Student: The target is a Uma2 family endonuclease from Capillibacterium thermochitinicola.

Target sequence: MANKFSSWFEGKKCFPLALPLDVTLYKEGKPNVVQPDLLVICDQENIKEDDTYMGTPTLVVEILSEKTRSRDLIKKLDLYMQSGVEEYWIVNPFAEEITVYWFKEREIENSTTFKKGERAASFVFPGLGIDVNAVFG

Starting minibinder sequence: NSEEDEEEDEQFYLRIRIAIILMVIMMFFDAADDSELDEEEREELYEKLQRALKAFENADDGEDLEEVYRRLMEIMAEFLRERRRRSN

Computed backbone of the complex, before any changes:
Amino acid sequence: MANKFSSWFEGKKCFPLALPLDVTLYKEGKPNVVQPDLLVICDQENIKEDDTYMGTPTLVVEILSEKTRSRDLIKKLDLYMQSGVEEYWIVNPFAEEITVYWFKEREIENSTTFKKGERAASFVFPGLGIDVNAVFG
Amino acid sequence: NSEEDEEEDEQFYLRIRIAIILMVIMMFFDAADDSELDEEEREELYEKLQRALKAFENADDGEDLEEVYRRLMEIMAEFLRERRRRSN
Repeated sequence: MANKFSSWFEGKKCFPLALPLDVTLYKEGKPNVVQPDLLVICDQENIKEDDTYMGTPTLVVEILSEKTRSRDLIKKLDLYMQSGVEEYWIVNPFAEEITVYWFKEREIENSTTFKKGERAASFVFPGLGIDVNAVFG
Repeated sequence: NSEEDEEEDEQFYLRIRIAIILMVIMMFFDAADDSELDEEEREELYEKLQRALKAFENADDGEDLEEVYRRLMEIMAEFLRERRRRSN
């Protein structure tokens, strides 16, 4: 079966994880532990036998809560960018929007905010997308 | 009544989380190379995913959503165990 997503596996074994998983990310040589709502890992060898992951996820998804403050968003954006994450999705249920950041060389290469009526699309995984209407109803 | 509002907010978050997890897992599952799982394991996981999707579509309250989420977490854990077994 021809798979339009075959480029996702160009010598990598990528897969999603939504388990409550501690991820240790480094910024300026200092460890920061986060628990993303969903991540995509492309370095399976860094998943240990006890399900700890010590690598850097390629894609991270976080869903905002009412307790999320603006400065926490800025700190997480900076952490993911500086630690080597390639793509970061912020799912905002209050605005009914999904913002996708693409990081390259620890800088924001691009970002796009998708609204209801649109399909949120990944930069790193061509063909990966989420219908915003289906998420927010 | 703030307790009802908090429970409705938690159900709303859970619904969104489930929707995202289902959409992403289904896309990655469809994209996965068959060499990552054998055919019977893949069919079994796919059937579990389809039942979880149907349960999500039919969920009427927070208890239904919590059950869908529990099923998804079990499917994810099984998926990870099967990929780990083939890689190691």

Tutor: The structures and the binding outcomes drawn from them are all computed, not measured.

Student: What does I16→Y + A19→W + I20→S + E36→N do to the binder?

Tutor: It ranks far lower than the start. On binder helix 1, I16 and I20 normally cover a hydrophobic patch including target I63, V91 and F136, while binder A19 and E36 only graze the target. The variant cannot be placed reliably. Tyrosine may crowd the patch and serine may leave it underfilled, but neither mutation is isolated.

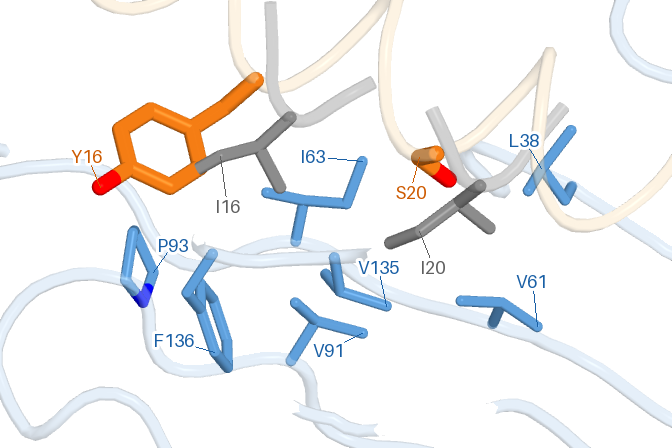
I16→Y and I20→S near target I63, V91 and F136, with old side chains gray, new ones orange and target residues blue. Only one of the repeated predictions is pictured each time, with dashes for its possible hydrogen bonds; the description keeps to bonds found in a majority of the models.

Student: How about D30→P?

Tutor: This is predicted to impair binding. D30 only brushes target N3, and proline makes no stable contact, but binder F28 loses target C14 and F15 while gaining F9. Proline lacks a backbone hydrogen-bond donor, so it may distort helix 1.

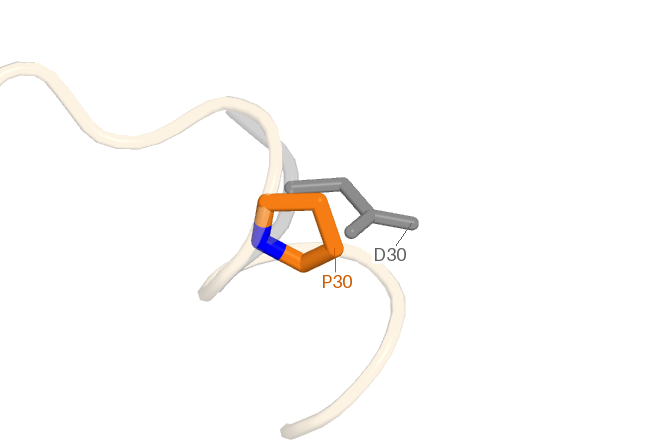
D30→P, with no target residue near enough to draw.

Student: And Y13→T + F28→I + E36→Q + R84→Y?

Tutor: That variant underperforms badly in silico. Originally, Y13 lies against target I63, P93 and F94, F28 nestles among target P16, V40 and L128, and R84 hydrogen-bonds to the target's K48 backbone. No trustworthy pose emerges afterward. Trading aromatic rings for smaller, branched side chains plausibly costs packing, though the blame cannot be divided.

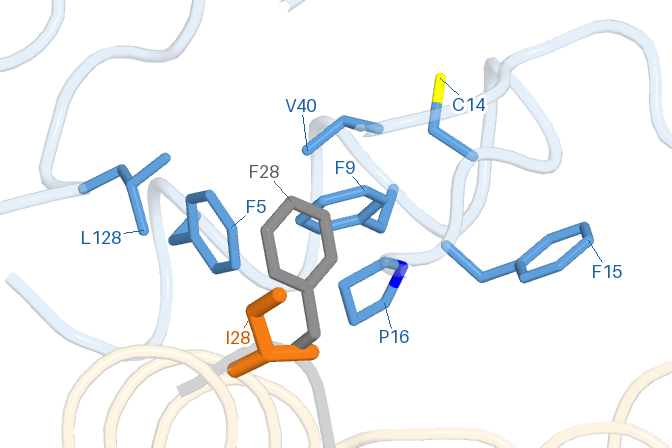
F28→I beside target F15, P16, V40 and L128.

Student: What happens with F79→W?

Tutor: It is predicted to improve binding and becomes the best design so far, so W79 carries forward. Both rings rest on target F15 from helix 3, and binder M23 loses its contact with target V135. The broader tryptophan may cover F15 better, although it gains no new partner.

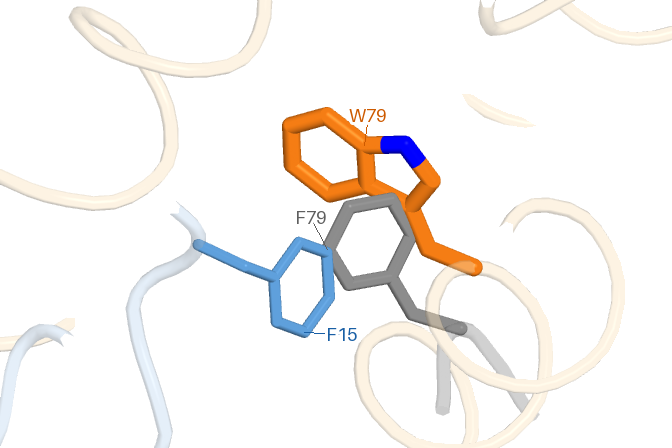
F79→W next to target F15.

Student: What does adding A31→I do?

Tutor: It is predicted to diminish binding sharply. Alanine, late in helix 1, sits against target F5. Isoleucine holds no consistent contact, and the binder docks differently. The bulkier, branched side chain probably fits poorly where the helix approaches the target closely.

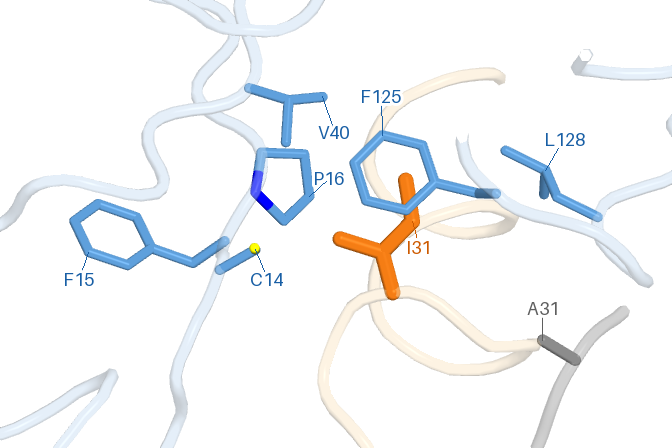
A31→I, with the earlier binder overlaid on the new pose, near target F15, P16, V40 and L128.

Student: How does F12→R + M23→I + M27→Q + S87→N fare?

Tutor: It ranks higher, and these mutations join W79 in the best design so far. R12 keeps phenylalanine's contact with target P93, adding a hydrogen bond to that backbone and a salt bridge to target E96. Q27 gives up methionine's contact with target F5, stays against L128, and hydrogen-bonds to target R119 and the G129 backbone.

Meanwhile, I23 keeps target I130 but loses A134, and N87 loses serine's hydrogen bond to target Q44. The new polar bonds beside the hydrophobic patch are the likeliest benefit, but no single mutation can take the credit.

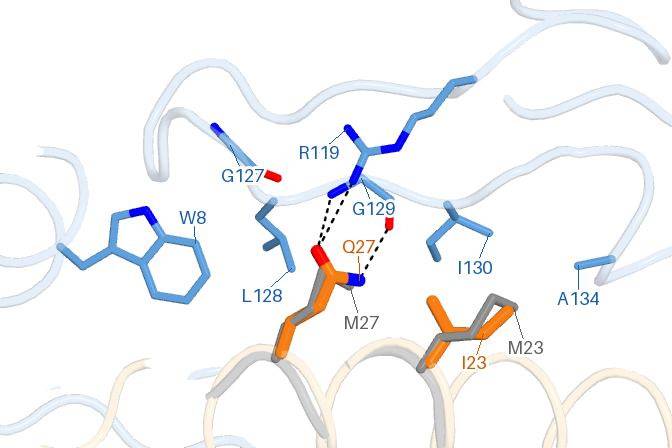
M27→Q and M23→I among target R119, L128, G129 and I130.

Student: What about I23→Y + Q27→Y + A31→V + A77→M?

Tutor: The ranking hardly moves, so these are not kept. Y23 reaches beyond target I130 to D131 and A134. Y27 trades glutamine's hydrogen bonds for one to the target's P126 backbone and wider packing along that loop. V31 loses alanine's aromatic neighbors, while M77 touches target L19 as alanine does. Binder R17 also loses its salt bridge to target D37, so gains and losses may cancel.

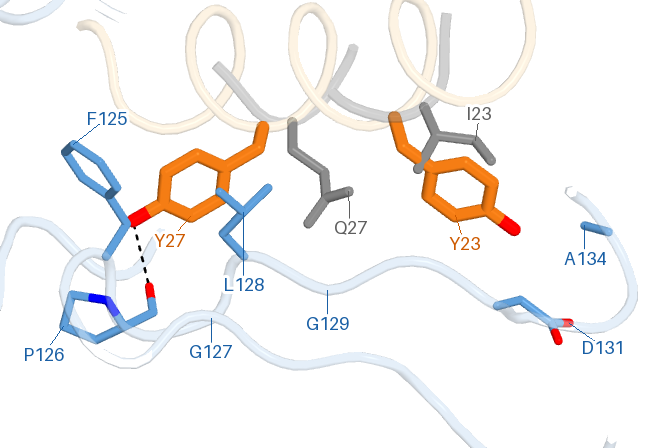
Q27→Y and I23→Y beside target F125, P126, L128, D131 and A134.

Student: And R17→K + D33→P + F56→R + R81→G?

Tutor: This combination ranks lower than the best design so far. K17 keeps the salt bridge to target D37 but lacks arginine's hydrogen bonds to the target backbone at A18 and D37. P33 gains target F9, while binder positions 56 and 81 have little or no contact either way. Elsewhere, R12 loses target P93 and E96 and meets F94 instead. These lost polar bonds may matter, and glycine may loosen helix 3.

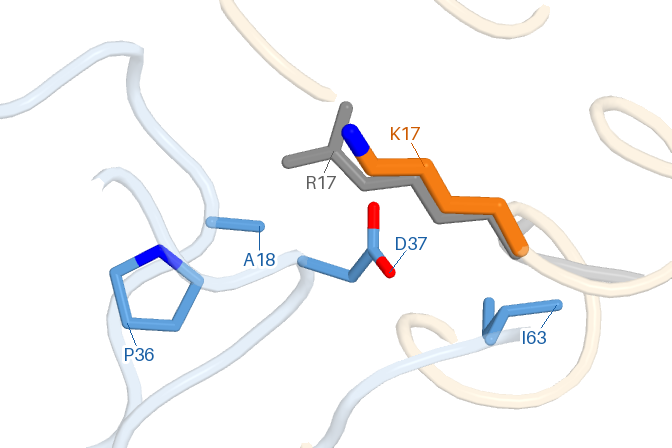
R17→K near target A18, P36, D37 and I63.

Student: What comes of R12→V + F28→I + E36→D + R83→V?

Tutor: Together they are predicted to impair binding. V12 loses arginine's hold on target P93 and E96. I28 keeps target P16 and V40 and gains F5, but loses W8, C14, F125 and L128. D36 touches target K13 without glutamate's salt bridge, and V83 no longer rests on target F15. Every side chain gets smaller, so lost reach is a reasonable explanation.

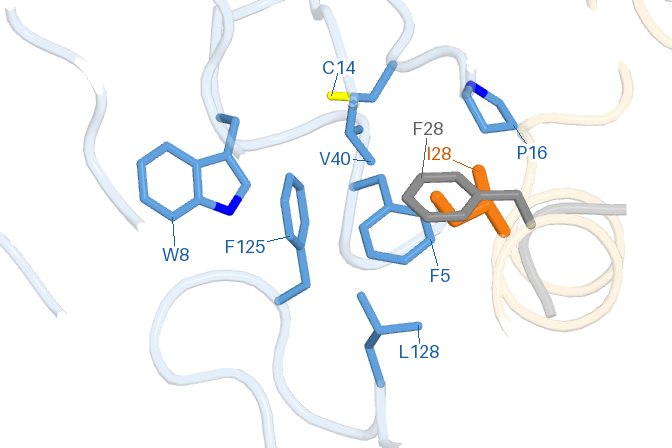
F28→I amid target W8, P16, V40, F125 and L128.

Student: How about I16→V + F28→V + A31→W + W79→V?

Tutor: It underperforms in silico. V16 retains only target F136, losing I63, P93 and V135. V28 touches just target F15 and P16, leaving most of phenylalanine's pocket. W31 keeps target F5 but loses W8 and F9, and V79 still meets target F15. The valines probably underfill the interface, and extra bulk at 31 does not appear to compensate.

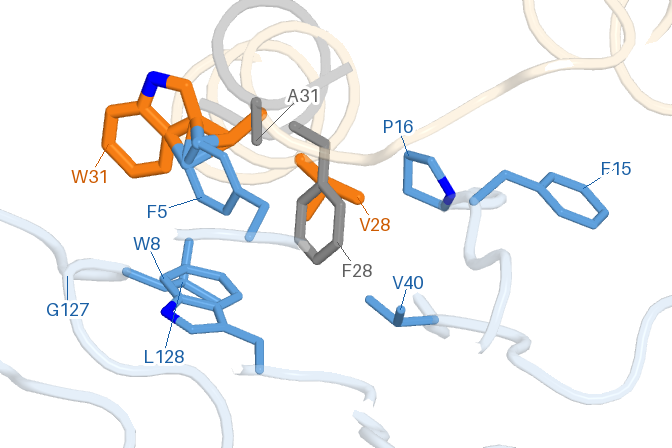
F28→V and A31→W near target F5, W8, F15 and P16.

Student: What does Y69→M do?

Tutor: Predicted binding is essentially unchanged, and Y69 stays. This helix 3 tyrosine only skims target A18, and methionine finds no lasting partner. Nearby, binder M73 exchanges target A18 for P20. Position 69 seems too peripheral for this swap to matter.

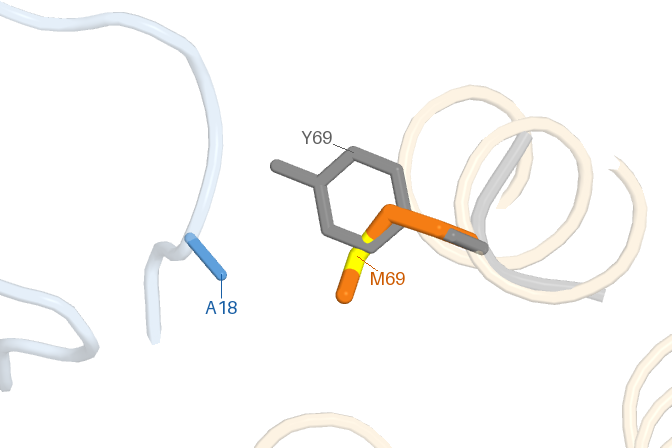
Y69→M beside target A18.

Student: And D33→P alone?

Tutor: It ranks about level with the best design so far and is not adopted. Aspartate has no regular partner, whereas proline touches target F9, and binder R84 gains a salt bridge to target D51. Those additions bring no clear benefit. Position 33 lies in a loop, which may explain why it tolerates proline better than helical position 30.

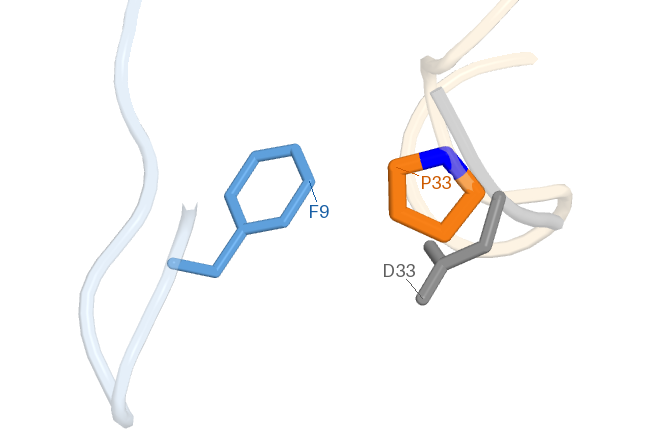
D33→P next to target F9.

Student: What about R17→K by itself?

Tutor: It performs about the same in silico, so R17 remains. Lysine loses the backbone hydrogen bonds but preserves the salt bridge to target D37 and the packing against target I63. A long, positive side chain may be enough here. Since D33→P is also neutral alone, the decline of the variant containing both points toward F56→R, R81→G or a combined effect.

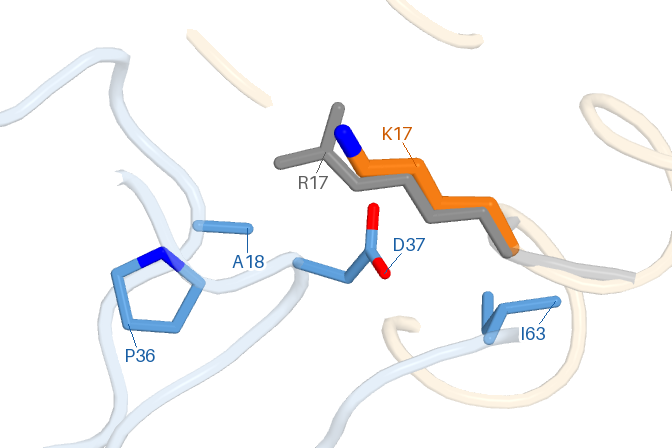
R17→K with target A18, P36, D37 and I63.

Student: How does R84→M fare?

Tutor: There is little change in rank, and the mutation is left out. Late in helix 3, arginine contacts target I47 and hydrogen-bonds to its backbone, whereas methionine leans on target Q44. That hydrogen bond appears dispensable, or the new packing offsets its loss.

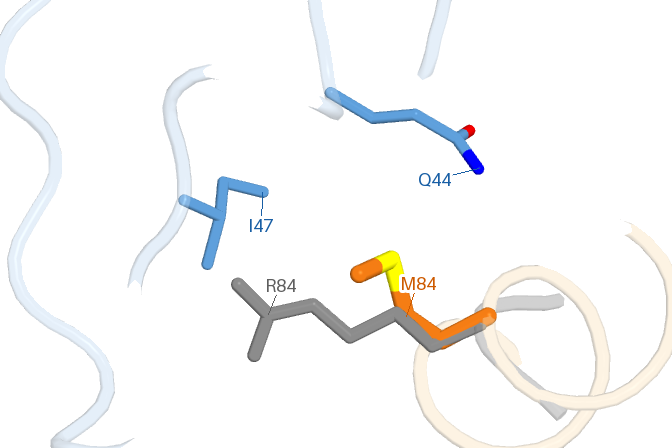
R84→M near target Q44 and I47.

Student: And R83→V on its own?

Tutor: Predicted binding holds about steady, and R83 is retained. Arginine lies against target F15, while valine scarcely reaches F15 or Q44. The contact seems to contribute little, which suggests that the earlier variant containing R83→V suffers from its other mutations or their combination.

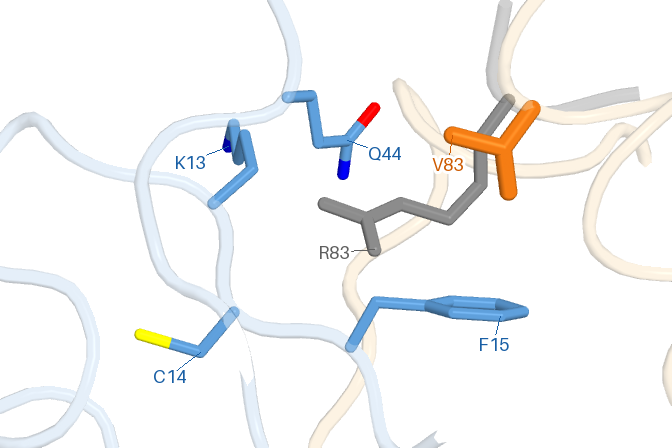
R83→V beside target K13, C14, F15 and Q44.

Student: What happens with F28→I + A31→G + M76→I + L80→F?

Tutor: This set is predicted to diminish binding. I28 gains target F9 but loses C14, F125 and L128, and G31 gives up alanine's snug fit against target F5, W8 and F9. On helix 3, I76 trades target A18 and L19 for F15, while F80 trades target Q44 for L17. Poorer filling around binder position 28 would fit the other variants that shrink it, although it never changes alone.

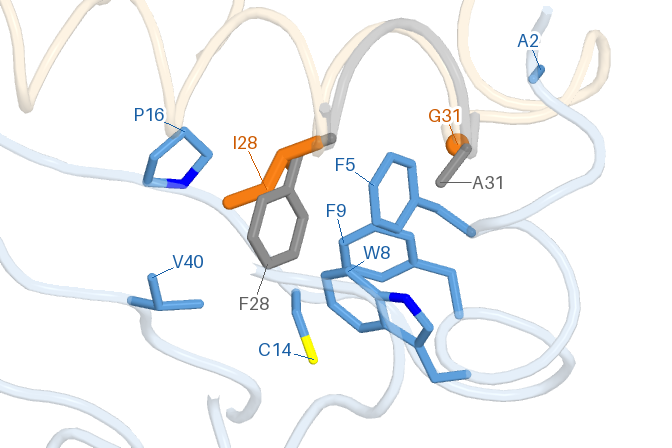
F28→I and A31→G among target F5, W8, F9, P16 and V40.

Student: What about I23→M?

Tutor: Restoring the starting residue leaves the rank about where it is, so I23 stays. Both side chains contact target I130, and methionine also reaches A134. This suggests that M23→I contributes little to the gain of the variant that introduces it.

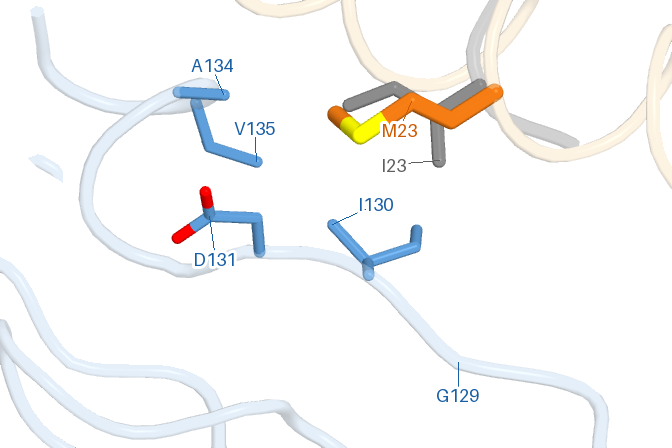
I23→M near target I130, D131 and A134.

Student: Which design is best overall?

Tutor: The one carrying F12→R + M23→I + M27→Q + F79→W + S87→N. It ranks far higher than the start, and its interface is predicted with confidence.

Final sequence: NSEEDEEEDEQRYLRIRIAIILIVIMQFFDAADDSELDEEEREELYEKLQRALKAFENADDGEDLEEVYRRLMEIMAEWLRERRRRNN

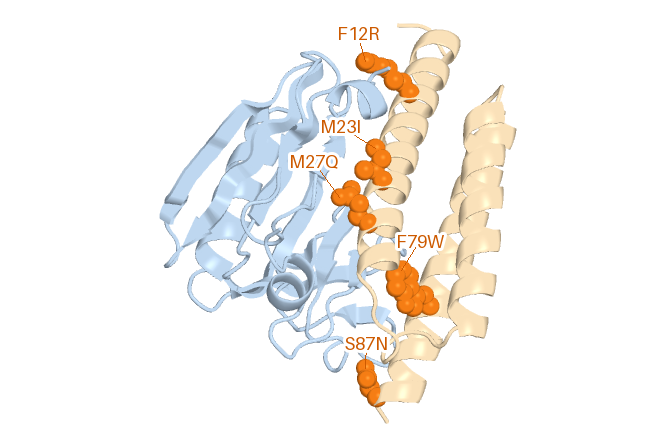
The final complex, with the target pale blue, the binder pale orange and side chains that differ from the start as orange spheres.

Student: So what does this target want from a binder?

Tutor: The predictions favor a closely fitted hydrophobic face bordered by polar contacts. On binder helix 1, that means I16 and I20 against the patch around target I63 and V135, an aromatic Y13 beside them, and F28 in the pocket lined by target W8, P16, V40, F125 and L128. The case for these comes from contacts and combined mutations. Single mutations support alanine over isoleucine at binder position 31, and tryptophan over phenylalanine at 79, against target F15. Binder M73, M76 and L80 extend the hydrophobic face along helix 3.

Around that face, the predictions favor a positive side chain at binder position 17 for target D37. They also favor R12 and Q27, introduced together, which reach target E96 and R119 and nearby backbone. Binder positions 23, 33, 69, 83 and 84 each tolerate the single mutation tried. The changes to avoid, on these predictions, are proline at helical position 30, a bulky residue at 31, and combinations that shrink F28 or disturb the fit of I16 and I20.